The target is an Archease domain-containing protein from Bacteria.

Target sequence: MATHPQGSFQFIDHTADAGILVKAPTLEGMFETAALGFSELITRVDSLNCLIQRQFKLQEDDIETLLVSWLQELLYLLDTEGLIFGRFQVNLKALTLEATAWGEVFNPEIHTLKTEIKAVTYHQLEVVEDDQGWEAQVIFDI

Starting minibinder sequence: RSEAEALLELIKRGLETGDERAFLEADHRVPGYRGHPLYEEQMKDFKALFRRVKRLRREAAAQ

The two are predicted to dock like this:
Amino acid sequence: MATHPQGSFQFIDHTADAGILVKAPTLEGMFETAALGFSELITRVDSLNCLIQRQFKLQEDDIETLLVSWLQELLYLLDTEGLIFGRFQVNLKALTLEATAWGEVFNPEIHTLKTEIKAVTYHQLEVVEDDQGWEAQVIFDI
Amino acid sequence: RSEAEALLELIKRGLETGDERAFLEADHRVPGYRGHPLYEEQMKDFKALFRRVKRLRREAAAQ
Repeated sequence: MATHPQGSFQFIDHTADAGILVKAPTLEGMFETAALGFSELITRVDSLNCLIQRQFKLQEDDIETLLVSWLQELLYLLDTEGLIFGRFQVNLKALTLEATAWGEVFNPEIHTLKTEIKAVTYHQLEVVEDDQGWEAQVIFDI
Repeated sequence: RSEAEALLELIKRGLETGDERAFLEADHRVPGYRGHPLYEEQMKDFKALFRRVKRLRREAAAQ
């Protein structure tokens, strides 16, 4: 039984911006949970038929920039191909991310648009490790 | 000089000192240049600026 992600998130409502606060027991789970929160901000993930698959390989110099690059790739595919993903599997090796995402083309006759994200920002970007695992905050420009 | 070149210049100057105002402005503007020929260089230098600002904040907090 493969489930994504292993963590929790909550939405942050912040003036003209939106965001997520993510908690997960593992770093890979945190990246998976952040992607789920990104998609839940945009639409109801439970309305997605997750049959279209895309693969990702990203590398950065630190965890914060890697997390933003991850979400930026998801935003890019939404903007250019109309793809929104609802299931994720992330593998991290040092600062290299390899991931698979499953989703479908956004269809306004089936899916509700909740929030339109303009950009993934570095504003108040934070990733911390504690005794419970990993926590991250990401703010989006809407 | 184009607007995209001016933004790159702002980022490079901000990087010299870890200028938080340059960081905040670039954070807002760089995403709009996705697809522009200068975007990759803007983003590379912007990430370096982010890392420098973050390090300076940590050093200030540690005194």

All structures and outcomes here are computed, with each design judged on its predicted interface and nothing measured in the laboratory.

## Design 1: positions 34 and 47

Q: The starting binder is the current lead. Its loop residue R34 rests against target Y76, while K47, in helix 3, forms a salt bridge with target E60 and touches T65. What follows from swapping R to S at position 34 and K to V at position 47?

A: The design ranks far lower, and the prediction cannot place it reliably on the target. Both swaps remove reach and positive charge, so either could be responsible.

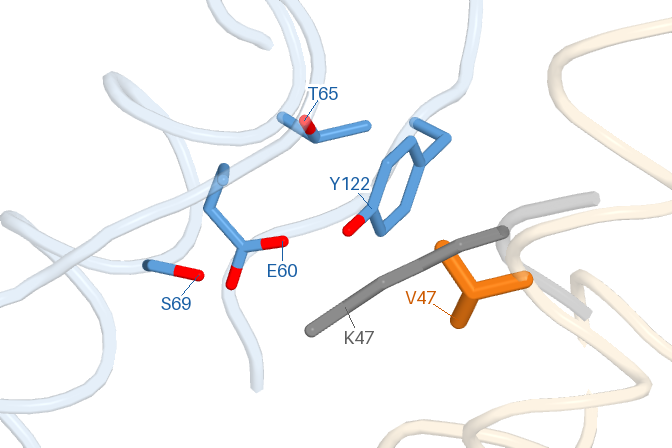
K to V at position 47, overlaid on the lead's pose near target E60 and T65, with the old side chain gray, the new one orange and target residues blue. These views use one predicted model apiece and draw its polar contacts as dashes; the description keeps to bonds found in a majority of the models.

## Design 2: position 34

Q: What if the binder's contact with target Y76 is changed alone, by R to F at position 34?

A: This is far inferior by the score, with no dependable placement. Two aromatic rings can pack together, but this site seems to need arginine's charge or flexible reach.

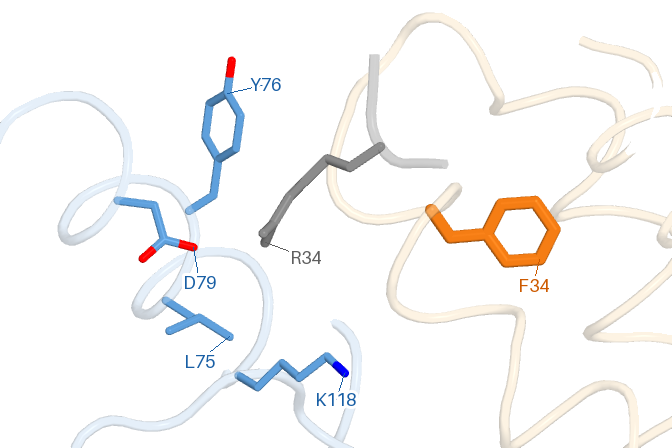
R to F at position 34, overlaid on the lead's pose near target L75, Y76 and D79.

## Design 3: positions 50 and 51

Q: In binder helix 3, F50 nestles among target E64, T65, Y122 and L125, and R51 pairs with target D61 and D62. How do F to L at position 50 and R to G at position 51 fare?

A: They rank far below the current lead and leave the complex uncertain. Leucine offers less packing surface, while glycine cannot form salt bridges and tends to loosen helices. Either could matter.

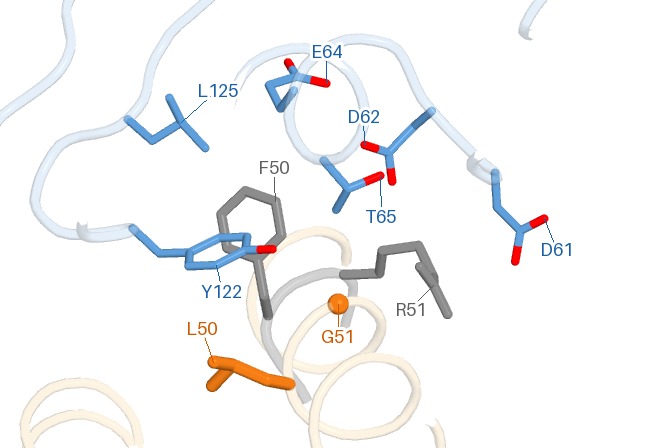
F to L at position 50 and R to G at position 51, overlaid on the lead's pose near target D61, D62, Y122 and L125.

## Design 4: positions 27 and 34

Q: Binder D27, in helix 2, lies against target T121 and Y122 and hydrogen-bonds to the backbone of Y122 and H123. Binder R34 meets target Y76. What comes of D to E at position 27 with R to H at position 34?

A: The ranking falls steeply, and no trustworthy arrangement emerges. Glutamate's extra carbon may misalign the backbone hydrogen bonds, though losing R34 could suffice.

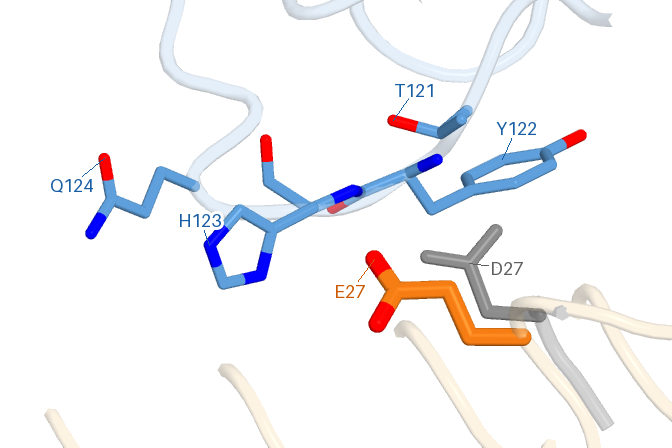
D to E at position 27, beside target T121, Y122 and H123.

## Design 5: positions 28 and 52

Q: Binder H28, in helix 2, only grazes target D141, and R52, in helix 3, has no consistent target partner. What happens with H to K at position 28 and R to K at position 52?

A: The design ranks higher and becomes the current lead, so both swaps carry forward. Neither lysine holds a steady contact with the target, so the contacts do not explain the gain.

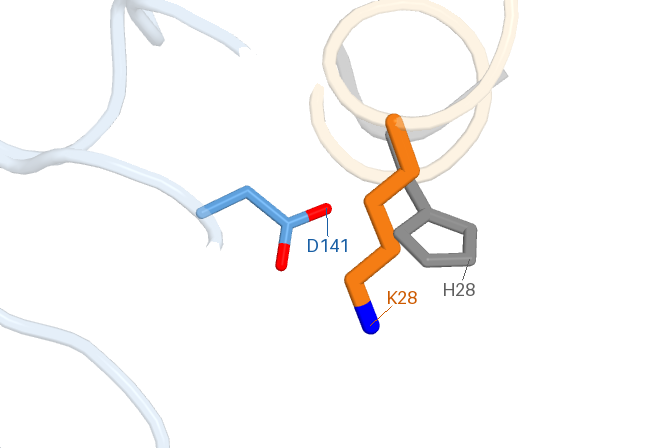
H to K at position 28, near target D141.

## Design 6: positions 27 and 47

Q: Binder D27 hydrogen-bonds to the target backbone at Y122 and H123, while K47 pairs with target E60 and touches T65. How do D to S at position 27 and K to R at position 47 compare?

A: By the score they are much inferior, and the binder's position is unresolved. Serine may be too short for those hydrogen bonds, or arginine's broader tip may fit poorly near E60.

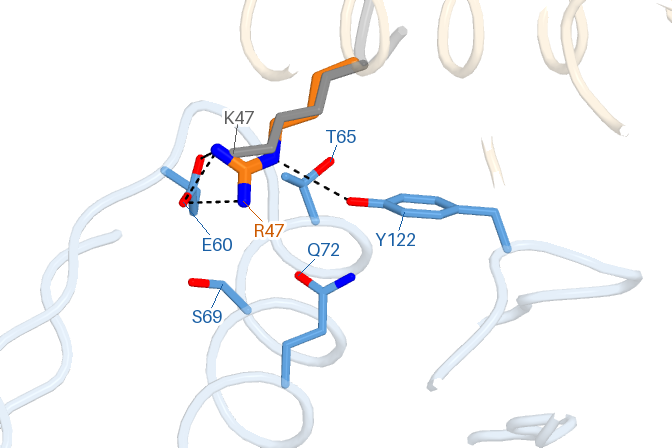
K to R at position 47, near target E60, T65 and S69.

## Design 7: positions 50 and 54

Q: Binder F50 sits against target E64, T65, Y122 and L125, and K54, a helical turn along, forms a salt bridge with E64. What do F to L at position 50 and K to R at position 54 bring?

A: A far lower rank results, without a credible docking. The swaps preserve hydrophobicity and charge respectively, which suggests that shape matters at one or both sites.

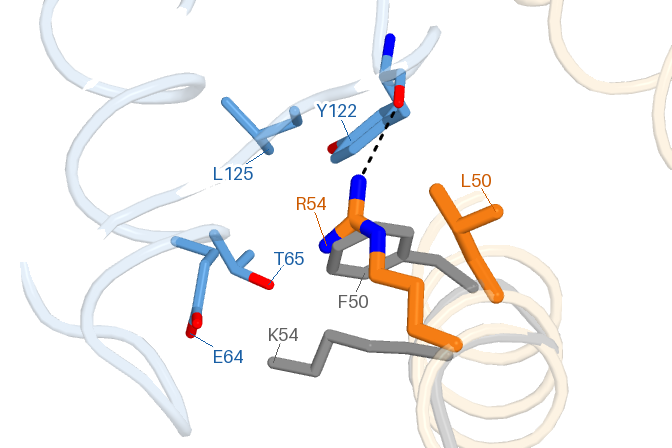
F to L at position 50 and K to R at position 54, near target E64, T65, Y122 and L125.

## Design 8: position 46

Q: Binder F46, in helix 3, leans on target Y122. What is the effect of F to L at position 46?

A: It is superior by the score, and L46 joins the current lead. Leucine still meets Y122, while binder F50 loses its contact with target T65. An aromatic ring appears unnecessary here, and the smaller side chain may settle more easily beside the tyrosine.

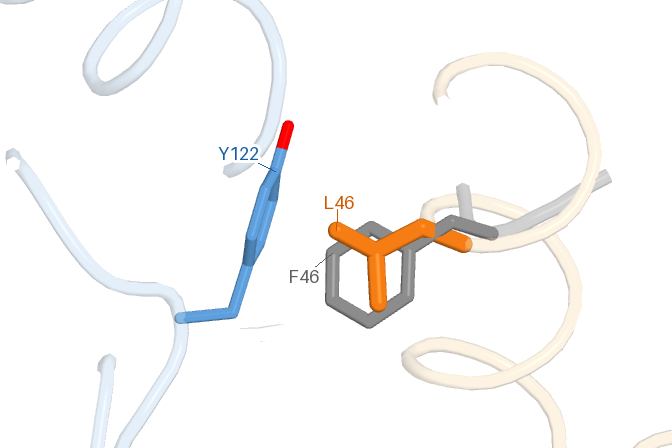
F to L at position 46, beside target Y122.

## Design 9: positions 43 and 51

Q: Binder M43, in helix 3, brushes target Q72 and Y122, and R51 pairs with target D62. Where do M to F at position 43 and R to E at position 51 leave the design?

A: It ranks much lower and cannot be positioned with confidence. Glutamate is probably repelled by target D61 and D62, although the bulkier residue at 43 may contribute.

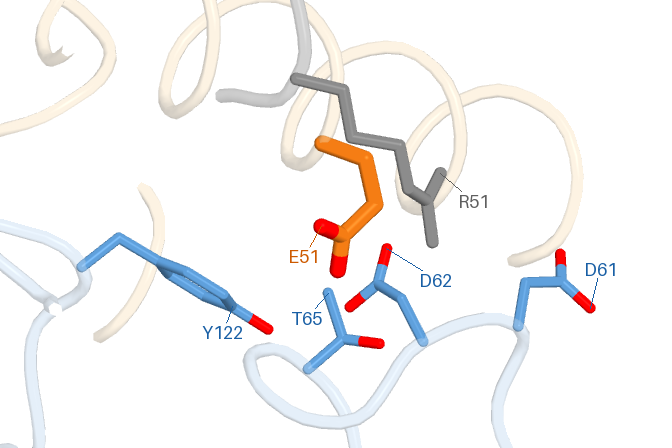
R to E at position 51, overlaid on the lead's pose near target D61 and D62.

## Design 10: positions 24 and 34

Q: Binder L24, in helix 2, just reaches target H123. In the current lead, R34 forms a salt bridge with target E73 besides touching Y76. What about L to W at position 24 with R to E at position 34?

A: The pair is far inferior by the score and yields no reliable complex. Reversing the charge beside E73 is a likely cause, and the tryptophan's effect cannot be separated from it.

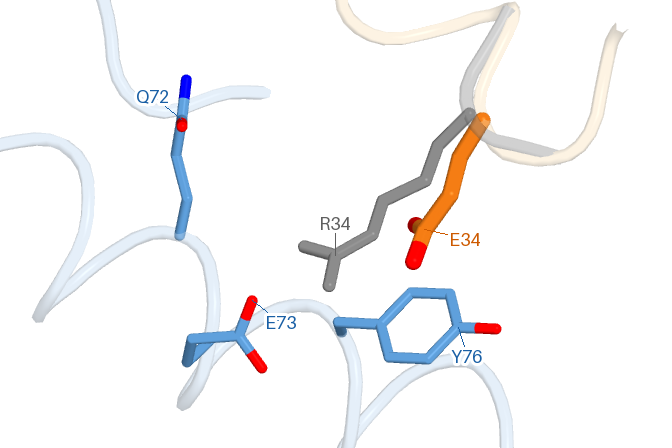
R to E at position 34, overlaid on the lead's pose near target Q72, E73 and Y76.

## Design 11: positions 34 and 50

Q: Binder R34 engages target E73 and Y76, and F50 lies against target E64, Y122 and L125. How does the design respond to R to K at position 34 and F to Q at position 50?

A: Its rank drops sharply, and its placement becomes doubtful. Lysine keeps the charge but lacks arginine's flat tip, while glutamine puts a polar group against a partly hydrophobic patch. Either may disrupt packing.

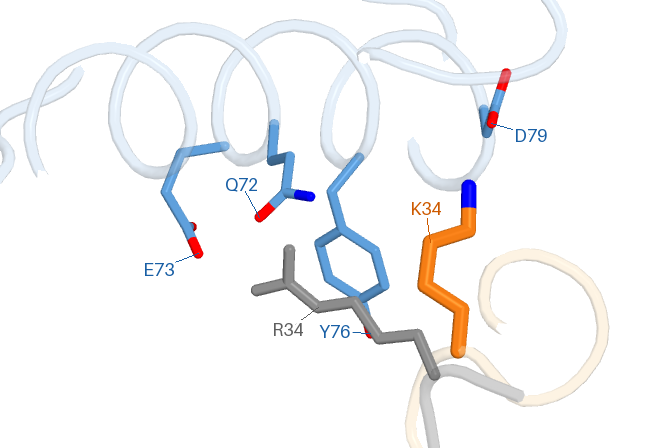
R to K at position 34, overlaid on the lead's pose near target E73 and Y76.

## Design 12: position 50

Q: What does F to I at position 50 do alone, where the binder's ring meets target E64, Y122 and L125?

A: The design ranks far lower, with no convincing fit to the target. Hydrophobicity alone seems insufficient: short, branched isoleucine probably cannot cover the surface that the ring spans.

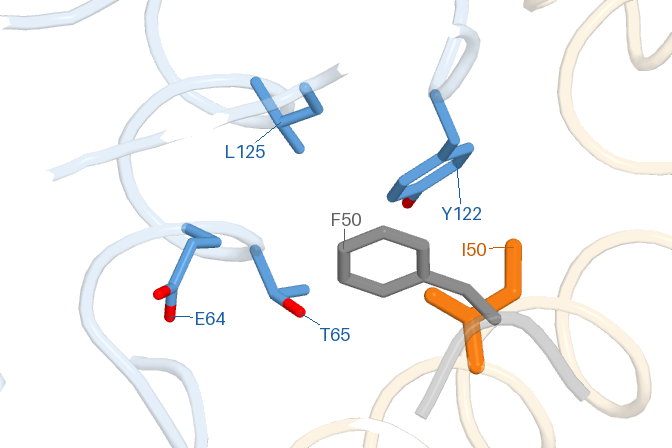
F to I at position 50, near target E64, T65, Y122 and L125.

## Design 13: positions 31 and 54

Q: Binder P31, in helix 2, touches target A119, and K54 now forms salt bridges with target E64 and E126. What results from P to M at position 31 and K to L at position 54?

A: The result is far inferior by the score. M31 keeps A119 and adds target Q72 and L75, while L54 only skims E64. Binder L24, F50 and R51 also gain contacts with target H123, T65 and D61 respectively. The lost K54 salt bridges, or the loss of proline's backbone constraint, may outweigh these additions.

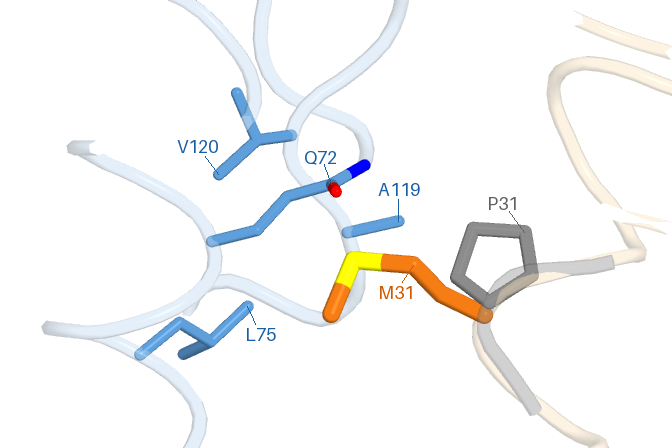
P to M at position 31, near target Q72, L75 and A119.

## Design 14: positions 31 and 34

Q: Binder P31 rests on target A119, and R34 meets target E73 and Y76. How do P to D at position 31 and R to L at position 34 turn out?

A: They rank far below the current lead, and the prediction settles on no clear arrangement. Leucine cannot pair with E73, and aspartate may be ill suited to a nonpolar contact with alanine.

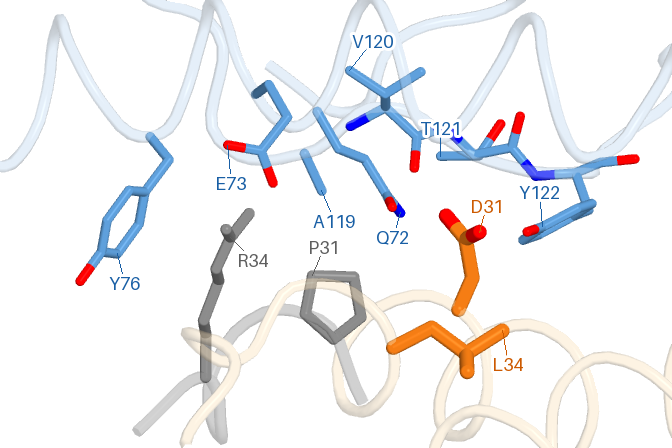
P to D at position 31 and R to L at position 34, overlaid on the lead's pose near target E73, Y76 and A119.

## Design 15: positions 39 and 50

Q: Binder Y39, in helix 3, lightly touches target Q72, while F50 covers target E64, Y122 and L125. What follows Y to K at position 39 and F to N at position 50?

A: The design is much inferior by the score, with an uncertain binding position. Small, polar asparagine probably cannot replace the ring's packing, though the swap at 39 may also cost something.

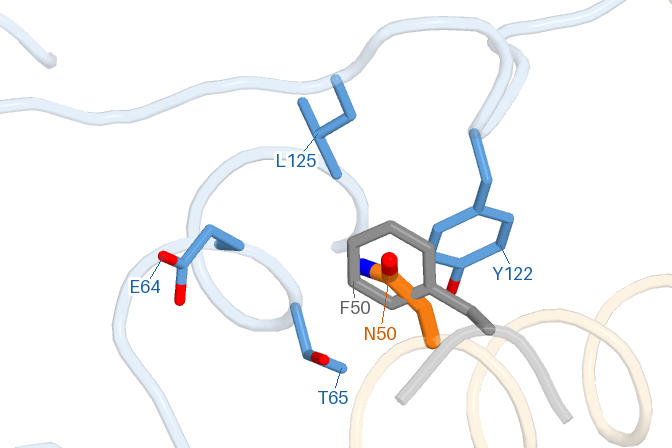
F to N at position 50, near target E64, T65, Y122 and L125.

## Design 16: positions 24 and 50

Q: Binder L24 makes glancing contact with target H123, and F50 sits against target E64, Y122 and L125. What comes of L to H at position 24 and F to W at position 50?

A: The design ranks higher and becomes the current lead. H24 packs against H123, and W50 keeps the old ring's partners while adding target T65. Binder K28 now touches target D141, and K54 loses its salt bridge with target E126. The larger ring may fill its patch better, but either swap could account for the gain.

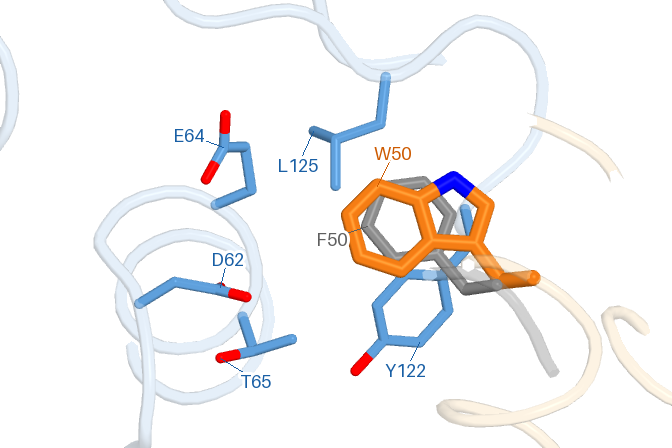
F to W at position 50, near target E64, T65, Y122 and L125.

## Design 17: positions 34 and 54

Q: Binder R34 pairs with target E73 and rests on Y76, while K54 pairs with target E64. How do R to N at position 34 and K to N at position 54 fare?

A: They rank far lower and give no dependable complex. Short, neutral asparagine can form neither salt bridge, which plausibly explains the fall.

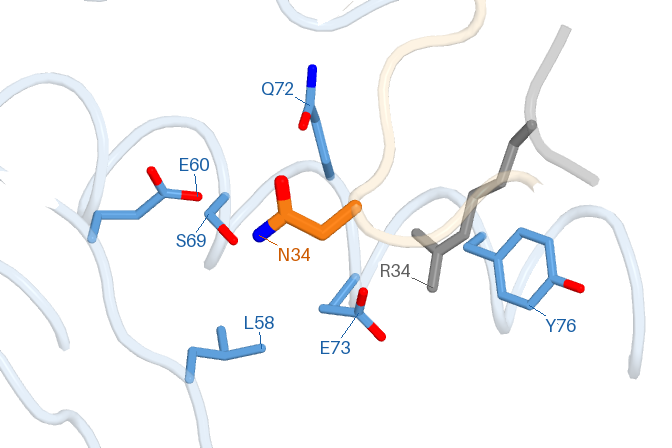
R to N at position 34, overlaid on the lead's pose near target Q72, E73 and Y76.

## What the predictions favor

The best overall is design 16, which ranks far higher than the start and has a confidently predicted interface. It carries L to H at position 24, H to K at position 28, F to L at position 46, F to W at position 50 and R to K at position 52.

Final sequence: RSEAEALLELIKRGLETGDERAFHEADKRVPGYRGHPLYEEQMKDLKALWRKVKRLRREAAAQ

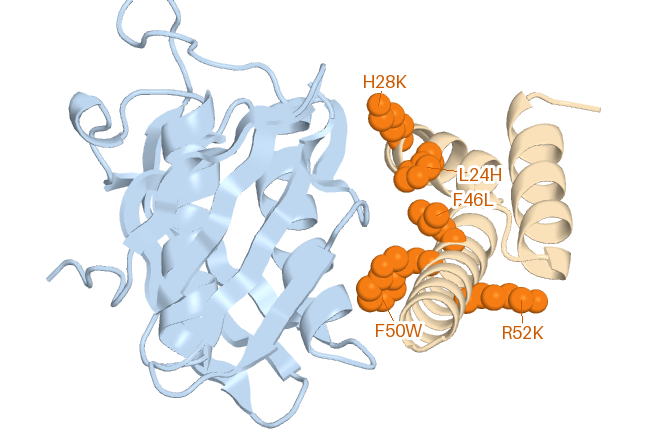
The final complex, with the target pale blue, the binder pale orange and side chains that differ from the start as orange spheres.

The predictions favor a binder that surrounds target Y122 with hydrophobic side chains: F23, L46 and a large aromatic at position 50. Leucine outranks phenylalanine at 46, whereas every design without an aromatic at 50 ranks far lower. Nearby, binder D27 hydrogen-bonds to the target backbone, H24 meets target H123 and P31 rests on target A119, although these positions are only changed alongside others.

Around that core, the predictions favor long, positive side chains facing the target's acids. Binder K28, R34, K47, R51 and K54 pair with target D141, E73, E60, D62 and E64 respectively. R34 also lies against target Y76, and every design that replaces it ranks far lower.

The swaps to avoid, on these predictions, are above all those that remove R34 or the ring at 50, each supported by a single swap. Paired swaps also argue against altering D27 or P31, or giving up the positive charges at binder positions 47, 51 and 54.